# Reshaping a nanobody against an RRM domain-containing protein

The target is an RRM domain-containing protein from Pentapetalae: MFDADLAIDCLLQEQAEKPVDGGPCSTLFIANLGPNCTEDELKQALSQYPGFNMLILRAKSGMPVAFADFEEIEQANKVMEELQGSLLPSSDRGGMHIEYARSKMRKR

The starting nanobody, numbered sequentially along its chain: QVQLVESGGGSVQAGGSLRLSCAASGYTSSILAMGWFRQAPGKEREGVAALLTGTGLTYYADSVKGRFTVSLDNAKNTVYLQMNSLKPEDTALYYCAALSGDPLIIRPFGDYNYWGQGTQVTVSA

Folding the sequences together gives this model.
Amino acid sequence: MFDADLAIDCLLQEQAEKPVDGGPCSTLFIANLGPNCTEDELKQALSQYPGFNMLILRAKSGMPVAFADFEEIEQANKVMEELQGSLLPSSDRGGMHIEYARSKMRKR
Amino acid sequence: QVQLVESGGGSVQAGGSLRLSCAASGYTSSILAMGWFRQAPGKEREGVAALLTGTGLTYYADSVKGRFTVSLDNAKNTVYLQMNSLKPEDTALYYCAALSGDPLIIRPFGDYNYWGQGTQVTVSA
């Protein structure tokens, strides 16, 4: 059973607490999203890439962040490389900031 | 459809200034971004400056930061490029471009779907 609220809380806690030197991960952390960014908007953009598995978005306090899970690290690397700094139609404060999640998202 | 007409090009000495204008007409309410690109002879076209019409966010190539400013006059549907401290390497054909439609991803210097015919800027040493 997958609890998206619990999962993103755990991922966010580890993103804040673990050092950045954990190395590559097939789950990406995506920040600098517009306050009106929706899960569907980001999912549509990510669905263009092979290996996209699941997305969880936390849209609180006008500072949405997301975790996007991929099957393989190289698939996540491709997305990070291509989408770094890119904008969604909802973006209002610059392009996406994409980095490796400090913990892999559990598959649903 | 969107039409773009550039003006303001010309010849100046190094250190001089020029202001380019790009008037947009047609379905301008659908424009998400407007940008300036340039192409020197024998070189690939490159992005210079871009502006998102909804938020006013601006983007610049590293080679022009601090010297060029892009701005938008919504009432006239006109984007400007103020070019200061011009250098001979700024010599190029300058194009105005607009991005319209429902893109999934916006890249400020990505592929735009409407283009002007270009205006020449020549900077003498």
């Amino acid at each position: 059973m997958f609890d998206a609220d619990l999962a993103i809380d755990c991922l966010l806690q580890e993103q804040a607490e673990k050092p950045v030197d954990g190395g590559p991960c097939s789950t990406l952390f995506i920040a600098n999203l517009g306050p009106n960014c929706t899960e569907d908007e980001l999912k549509q953009a990510l669905s263009q890439y092979p290996g996209f598995n699941m997305l969880i978005l936390r849209a609180k306090s006008g500072m949405p962040v997301a975790f996007a899970d991929f099957e393989e690290i190289e698939q996540a690397n491709k997305v990070m490389e291509e989408l770094q700094g890119s904008l969604l139609p909802s973006s209002d404060r610059g392009g996406m900031h994409i980095e490796y999640a400090r913990s892999k998202m559990r598959k649903r | 459809q969107v039409q773009l007409v550039e003006s303001g090009g010309g010849s100046v000495q190094a250190g001089g200034s020029l202001r380019l204008s790009c008037a947009a007409s047609g379905y301008t309410s659908s424009i998400l971004a407007m940008g300036w690109f340039r192409q020197a002879p024998g070189k690939e076209r490159e992005g210079v400056a871009a502006l998102l019409t909804g938020t006013g966010l601006t983007y610049y190539a590293d080679s022009v930061k601090g010297r060029f400013t892009v701005s938008l006059d919504n009432a006239k549907n006109t984007v400007y490029l103020q070019m200061n401290s011009l250098k001979p390497e700024d010599t190029a054909l300058y194009y105005c471009a607009a991005l319209s439609g429902d893109p999934l991803i916006i890249r400020p210097f990505g592929d735009y779907n409407y283009w002007g015919q270009g205006t020449q800027v020549t900077v003498s040493a």

All structures and binding effects here come from prediction, so they are informed guesses rather than measurements.

## The CDR2 and CDR3 loops

The first variant, T55D/R107K, ranks lower than the starting design, our initial reference. It adds a negative charge to the nanobody's CDR2 and exchanges one positive side chain for another in CDR3. Neither design has a reliable placement on the target, so contacts cannot explain the drop.

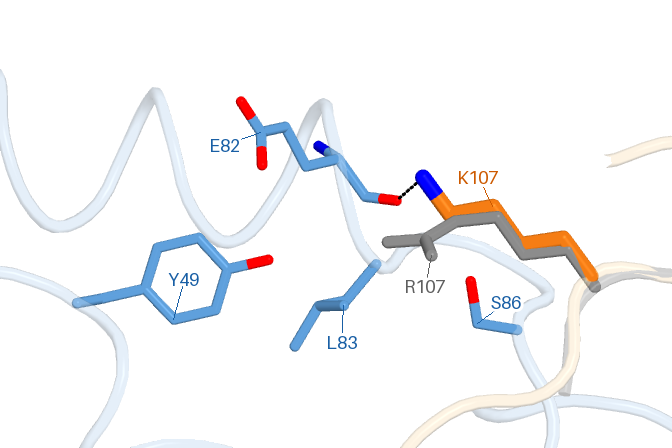
R107K near target residues Tyr49, Glu82, Leu83 and Ser86, with the old side chain in gray, the new one in orange and the target in blue. Throughout, dashed lines are the polar contacts of just the one model drawn; only those that persist from model to model count as bonds in the text.

I106V, in CDR3, comes out behind in the prediction. Valine keeps isoleucine's branched shape but is a carbon shorter. With the binding position still uncertain, there is no telling what that carbon touches, and Ile106 stays.

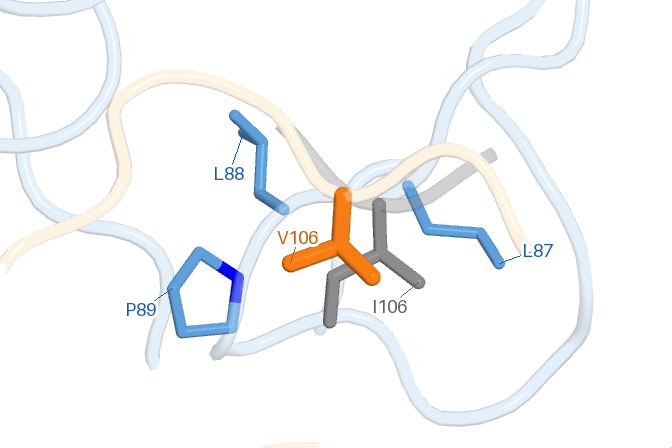
I106V beside target residues Leu87, Leu88 and Pro89.

L57G, in CDR2, ranks higher and becomes the reference. The nanobody now settles into a definite position, although Gly57 itself only grazes the target's Asp92. Glycine has no side chain and allows unusual backbone angles, so the benefit may come from extra room or a more accommodating loop.

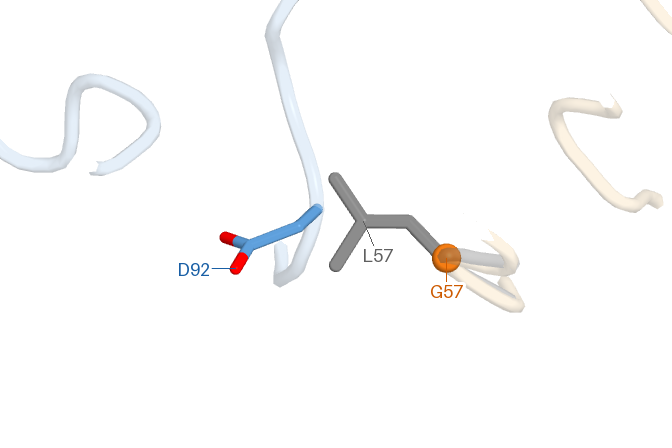
L57G near the target's Asp92, with the old binder laid onto the new pose.

G54T/R107K is predicted to bind more tightly, and both replacements are carried forward. In CDR2, Gly54 has no consistent contact, whereas Thr54 hydrogen-bonds to the backbone of the target's Pro89. In CDR3, Lys107 keeps arginine's hydrogen bond to the backbone of the target's Glu82, and also rests against and hydrogen-bonds to its Ser86. Either polar addition could account for the gain.

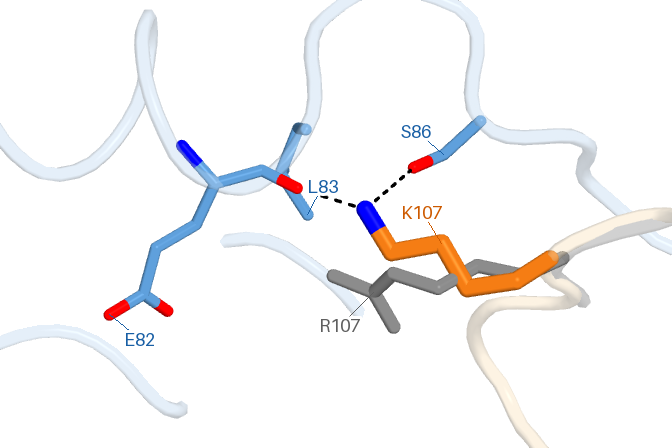
R107K with target residues Glu82, Leu83 and Ser86.

G57T/Y59F/I105S falls far behind in the prediction, which can no longer place the nanobody with confidence. In the reference, Gly57 skims the target's Asp92, Tyr59 lies against its Leu87, Arg93 and Gly94, and Ile105 meets its Ala45 and Leu83. The variant adds bulk at 57, removes a hydroxyl at 59 and puts a small polar group on a hydrophobic patch at 105. Any of these could be costly.

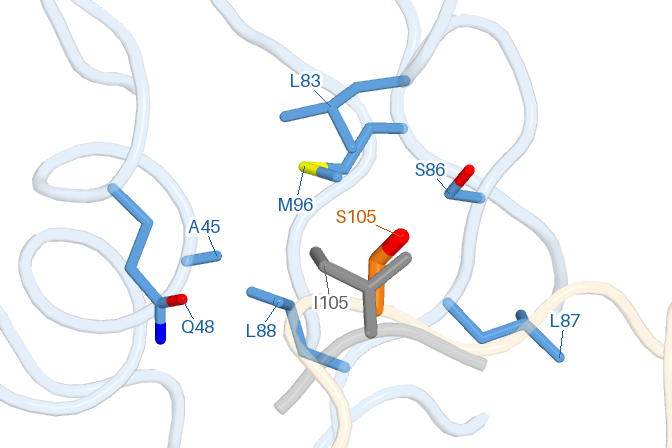
I105S among target residues including Ala45, Leu83, Leu87 and Leu88.

## Along the target's Ser86–Gly94 loop

Y59W comes out ahead in the prediction and joins the reference. The nanobody's Trp59 keeps tyrosine's contacts with the target's Leu87, Arg93 and Gly94, extends to Ser91 and Asp92, and hydrogen-bonds to the Gly94 backbone. Tryptophan offers a broad, flat face and a ring NH, a combination that seems well suited to a loop with exposed backbone.

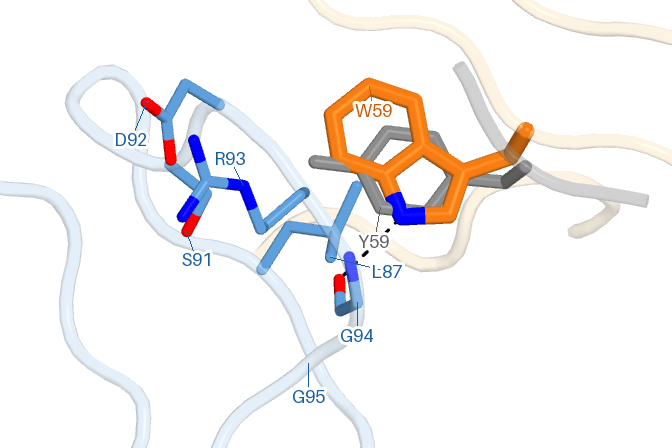
Y59W against the target's Leu87 and the stretch from Ser91 to Gly95.

G57K ranks far lower. A positive charge near the target's Asp92 might look attractive, but the faint glycine contact gives way to a complex with no dependable arrangement. As with leucine in the starting design, a side chain here seems hard to accommodate, so Gly57 remains.

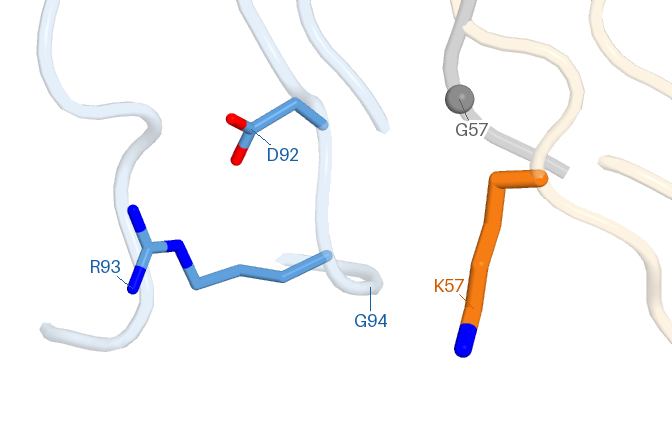
G57K near target residues Asp92, Arg93 and Gly94.

T55F/L104I/F109W ranks about level with the reference and is not adopted. The nanobody's Thr55 sits against the target's Ser90, Ser91 and Asp92 and hydrogen-bonds to the Ser91 backbone, while Phe55 touches Asn36 and Ser90 and loses that bond. Ile104 keeps leucine's contacts with the target's Gln44 and Ala45 but trades Gln48 for Pro89. Neither aromatic residue at 109 engages the target consistently.

Nearby contacts shift too. The nanobody's Leu52 moves from the target's Leu87 to Pro89, Thr54 also leans on Pro89, and Thr58 forms a backbone hydrogen bond with Asp92, while Trp59 lets go of Ser91 and Asp92. The gains and losses may roughly cancel.

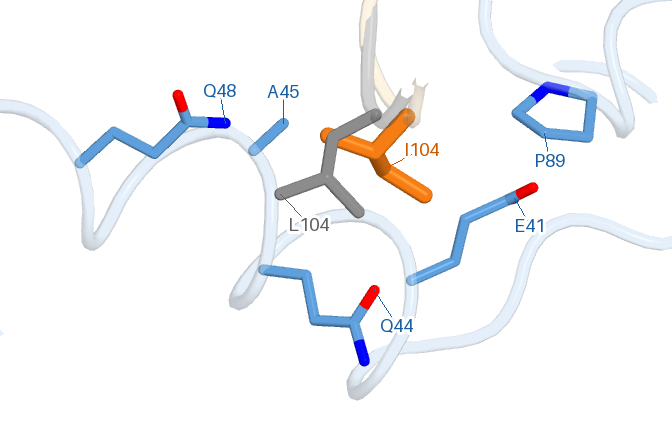
L104I with target residues Glu41, Gln44, Ala45, Gln48 and Pro89.

On its own, T55F is predicted to bind much more weakly. The ring again touches the target's Asn36 and Ser90, giving up threonine's hold on Ser91 and Asp92. The nanobody's Leu52 gains a contact with Pro89, but Trp59 loses Asp92 and Arg93. A small hydroxyl-bearing residue appears to fit this polar stretch better, which suggests that L104I, F109W or both offset the cost in the previous variant.

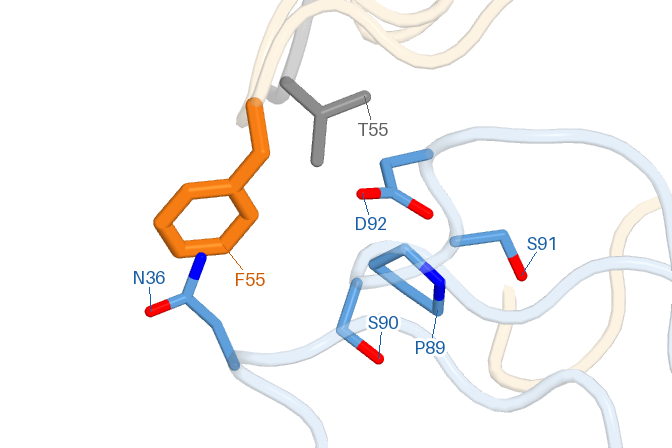
T55F beside the target's Asn36 and residues Pro89 to Asp92.

## CDR3, between the target's helices and loop

K107D ranks lower. The nanobody's Lys107 hydrogen-bonds to the target's Ser86 and to the backbone of Glu82, at the end of a helix, whereas Asp107 finds no lasting partner. Aspartate is shorter and negatively charged, and it cannot donate a hydrogen bond to a backbone carbonyl, which probably explains why lysine is preferred.

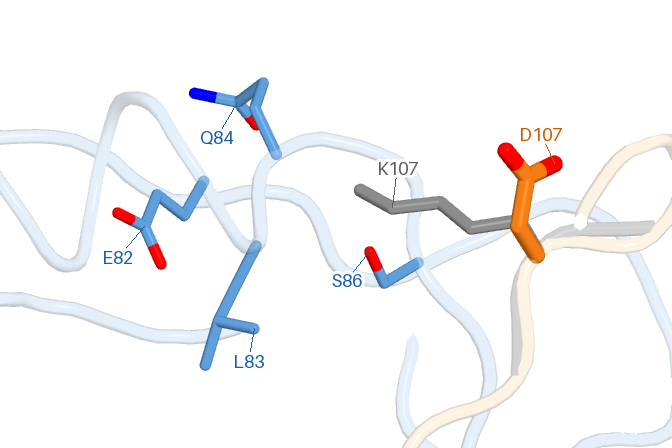
K107D with target residues Glu82, Leu83, Gln84 and Ser86.

The prediction puts L104Q/I106V behind the reference. Gln104 still meets the target's Gln44 and Ala45 but loses Gln48. Val106 keeps its backbone hydrogen bond and side-chain contact with the target's Leu87, yet no longer reaches Pro89. The replacements are not separated here, though the earlier result for I106V alone also favors isoleucine.

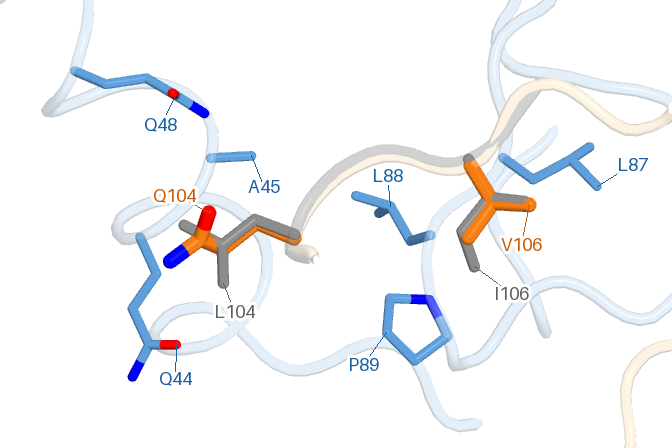
L104Q/I106V with the target's Gln44, Ala45, Gln48 and Leu87 to Pro89.

P103Y/L104A/I105V is predicted to bind more tightly and becomes the reference. Tyr103, like the proline before it, only brushes the target's Pro89. Ala104 keeps the helix contacts with Gln44 and Ala45 while dropping Gln48, and Val105 covers Ala45 and Leu83 just as isoleucine does.

The new contact comes from the nanobody's unchanged Ile106, which now reaches the target's Leu88. Smaller neighbors, or a backbone freed from proline, may let CDR3 seat more snugly. No single replacement can take the credit.

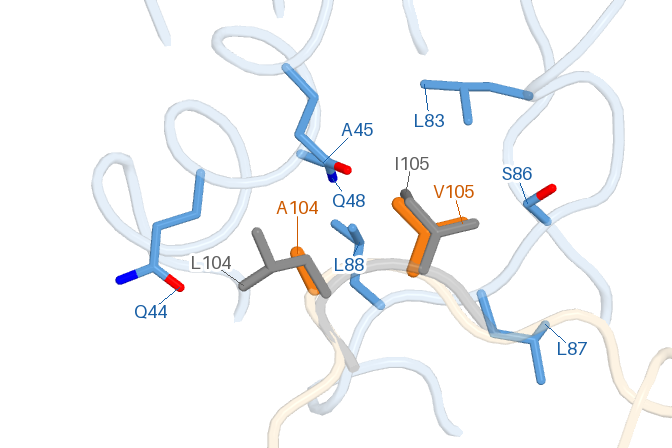
L104A/I105V among target residues including Gln44, Ala45, Gln48, Leu83 and Leu88.

I106L comes out behind in the prediction. Leu106 preserves the backbone hydrogen bond and packing with the target's Leu87 but loses Leu88 and Pro89. The nanobody's Lys107 picks up a hydrogen bond to the target's Gln84 backbone and contact with Ser86, evidently too little to compensate. Leucine matches isoleucine in size and valine matches its branching, but this site seems to need both.

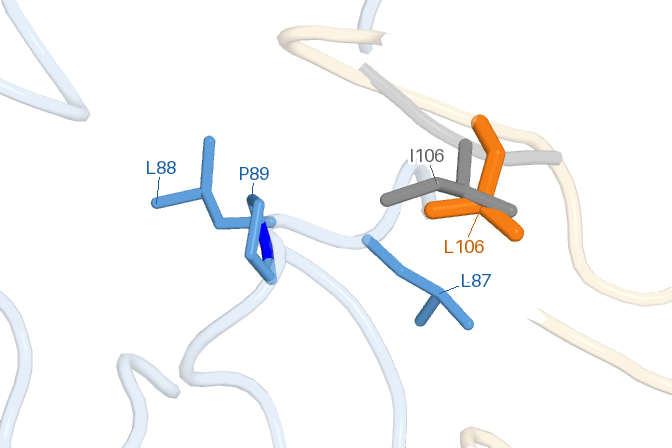
I106L against target residues Leu87, Leu88 and Pro89.

## Where both nanobody loops meet the target

T54I/Y103L/A104N ranks far lower. Ile54 has no hydroxyl, and threonine's hydrogen bond to the target's Pro89 backbone gives way to a glancing touch. Leu103 is as marginal against Pro89 as tyrosine, and Asn104 meets the same Gln44 and Ala45 as alanine. The nanobody's Ile106 also loses the target's Leu88. That loss and the missing hydrogen bond are plausible causes, though neither is isolated.

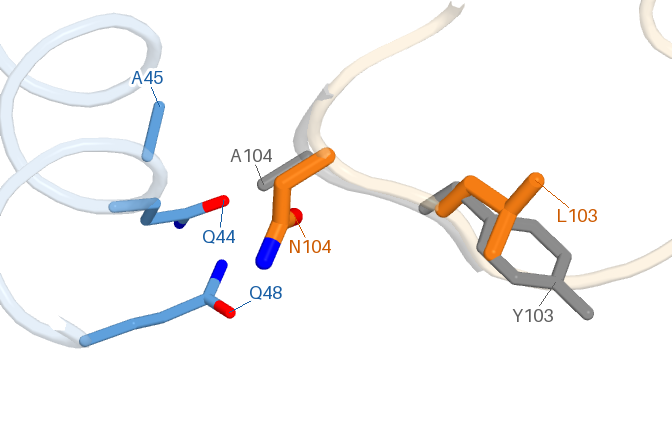
A104N/Y103L with target residues Gln44, Ala45 and Gln48.

With T55R, predicted binding is much weaker. Threonine's close fit against the target's Ser90, Ser91 and Asp92, including its backbone hydrogen bond, is replaced by an unresolved binding position. Arginine could in principle pair with Asp92, but like phenylalanine it is probably too large for this spot.

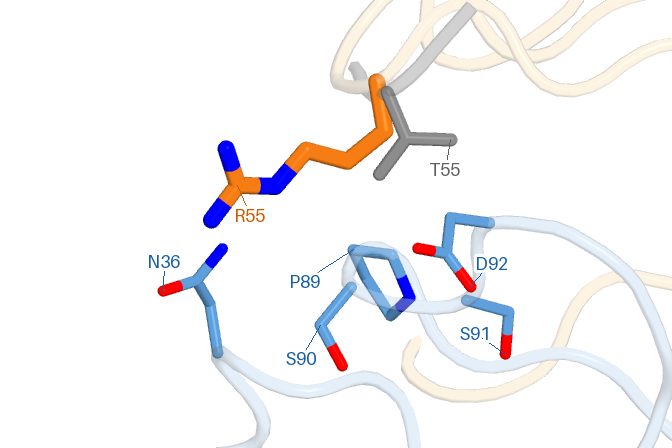
T55R near the target's Asn36 and residues Pro89 to Asp92.

G57L/W59Y/A104L, which restores three starting residues, lands far behind in the prediction. Leu57 now lies against the target's Leu87 and Ser91 through Gly94, the surface Trp59 covers in the reference. Tyr59 retains Leu87 and hydrogen-bonds to the Gly95 backbone instead of Gly94. Leu104 regains the target's Gln48 alongside Gln44 and Ala45, but the nanobody's Val105 loses Ala45 and Ile106 loses Leu88.

Positions 57 and 59 may therefore compete for the same surface. The extra contacts at 57 and 104 seem to come at their neighbors' expense.

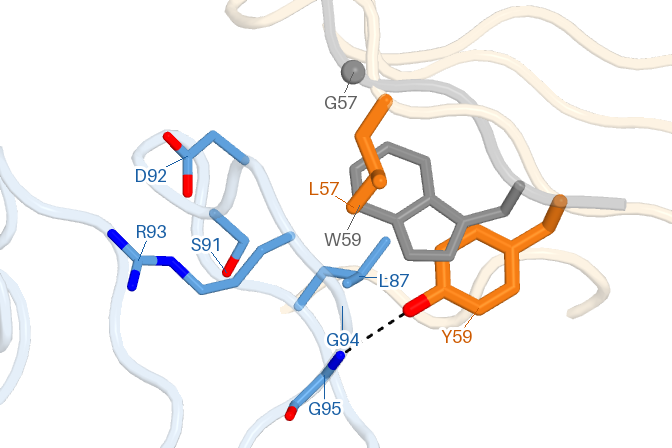
W59Y/G57L with the target's Leu87 and residues Ser91 to Gly95.

## What this target wants

The best design carries G54T/L57G/Y59W/P103Y/L104A/I105V/R107K. It ranks far higher than the starting nanobody and has a confidently predicted interface.

Its sequence is: QVQLVESGGGSVQAGGSLRLSCAASGYTSSILAMGWFRQAPGKEREGVAALLTTTGGTWYADSVKGRFTVSLDNAKNTVYLQMNSLKPEDTALYYCAALSGDYAVIKPFGDYNYWGQGTQVTVSA

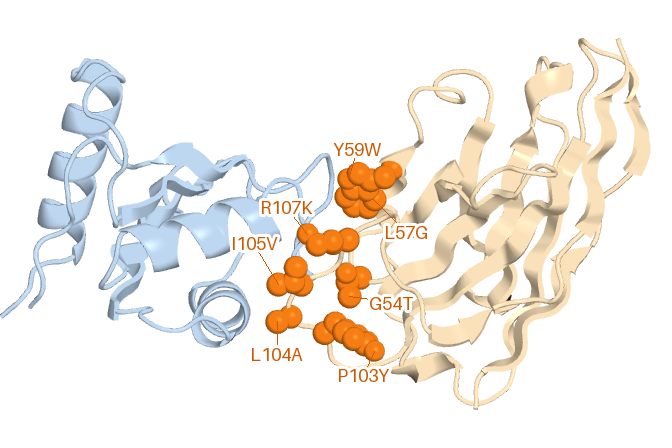
The whole final complex, with the target in pale blue, the nanobody in pale orange and side chains that differ from the start as orange spheres.

The predictions favor a binder that grips the target's Ser86–Gly94 loop with both CDR2 and CDR3, largely through snug packing and hydrogen bonds to the target's backbone. In CDR2, they favor small hydroxyl-bearing residues, with Thr54 bonding to the target's Pro89 and Thr55 to Ser91, which Leu52 also touches. Position 57 does best as glycine, and 59 as a broad tryptophan spanning the target's Leu87 and Ser91 through Gly94.

In CDR3, the nanobody's Ile106 pairs backbones with the target's Leu87 and fits against Leu87, Leu88 and Pro89, while Pro108 adds further contact with Leu87. Position 107 favors a long, positive hydrogen-bond donor such as lysine, reaching the target's Glu82 and Ser86. Compact, nonpolar Ala104 and Val105 cover the target's helical Gln44, Ala45 and Leu83, although their advantage appears only together with Tyr103.

The predictions argue against bulky residues at nanobody position 55, added side chains at 57, aspartate at 107, and even the conservative valine or leucine at 106. Replacements that disturb the contacts of Trp59 or Ile106 tend to rank lower, even when they make new contacts of their own.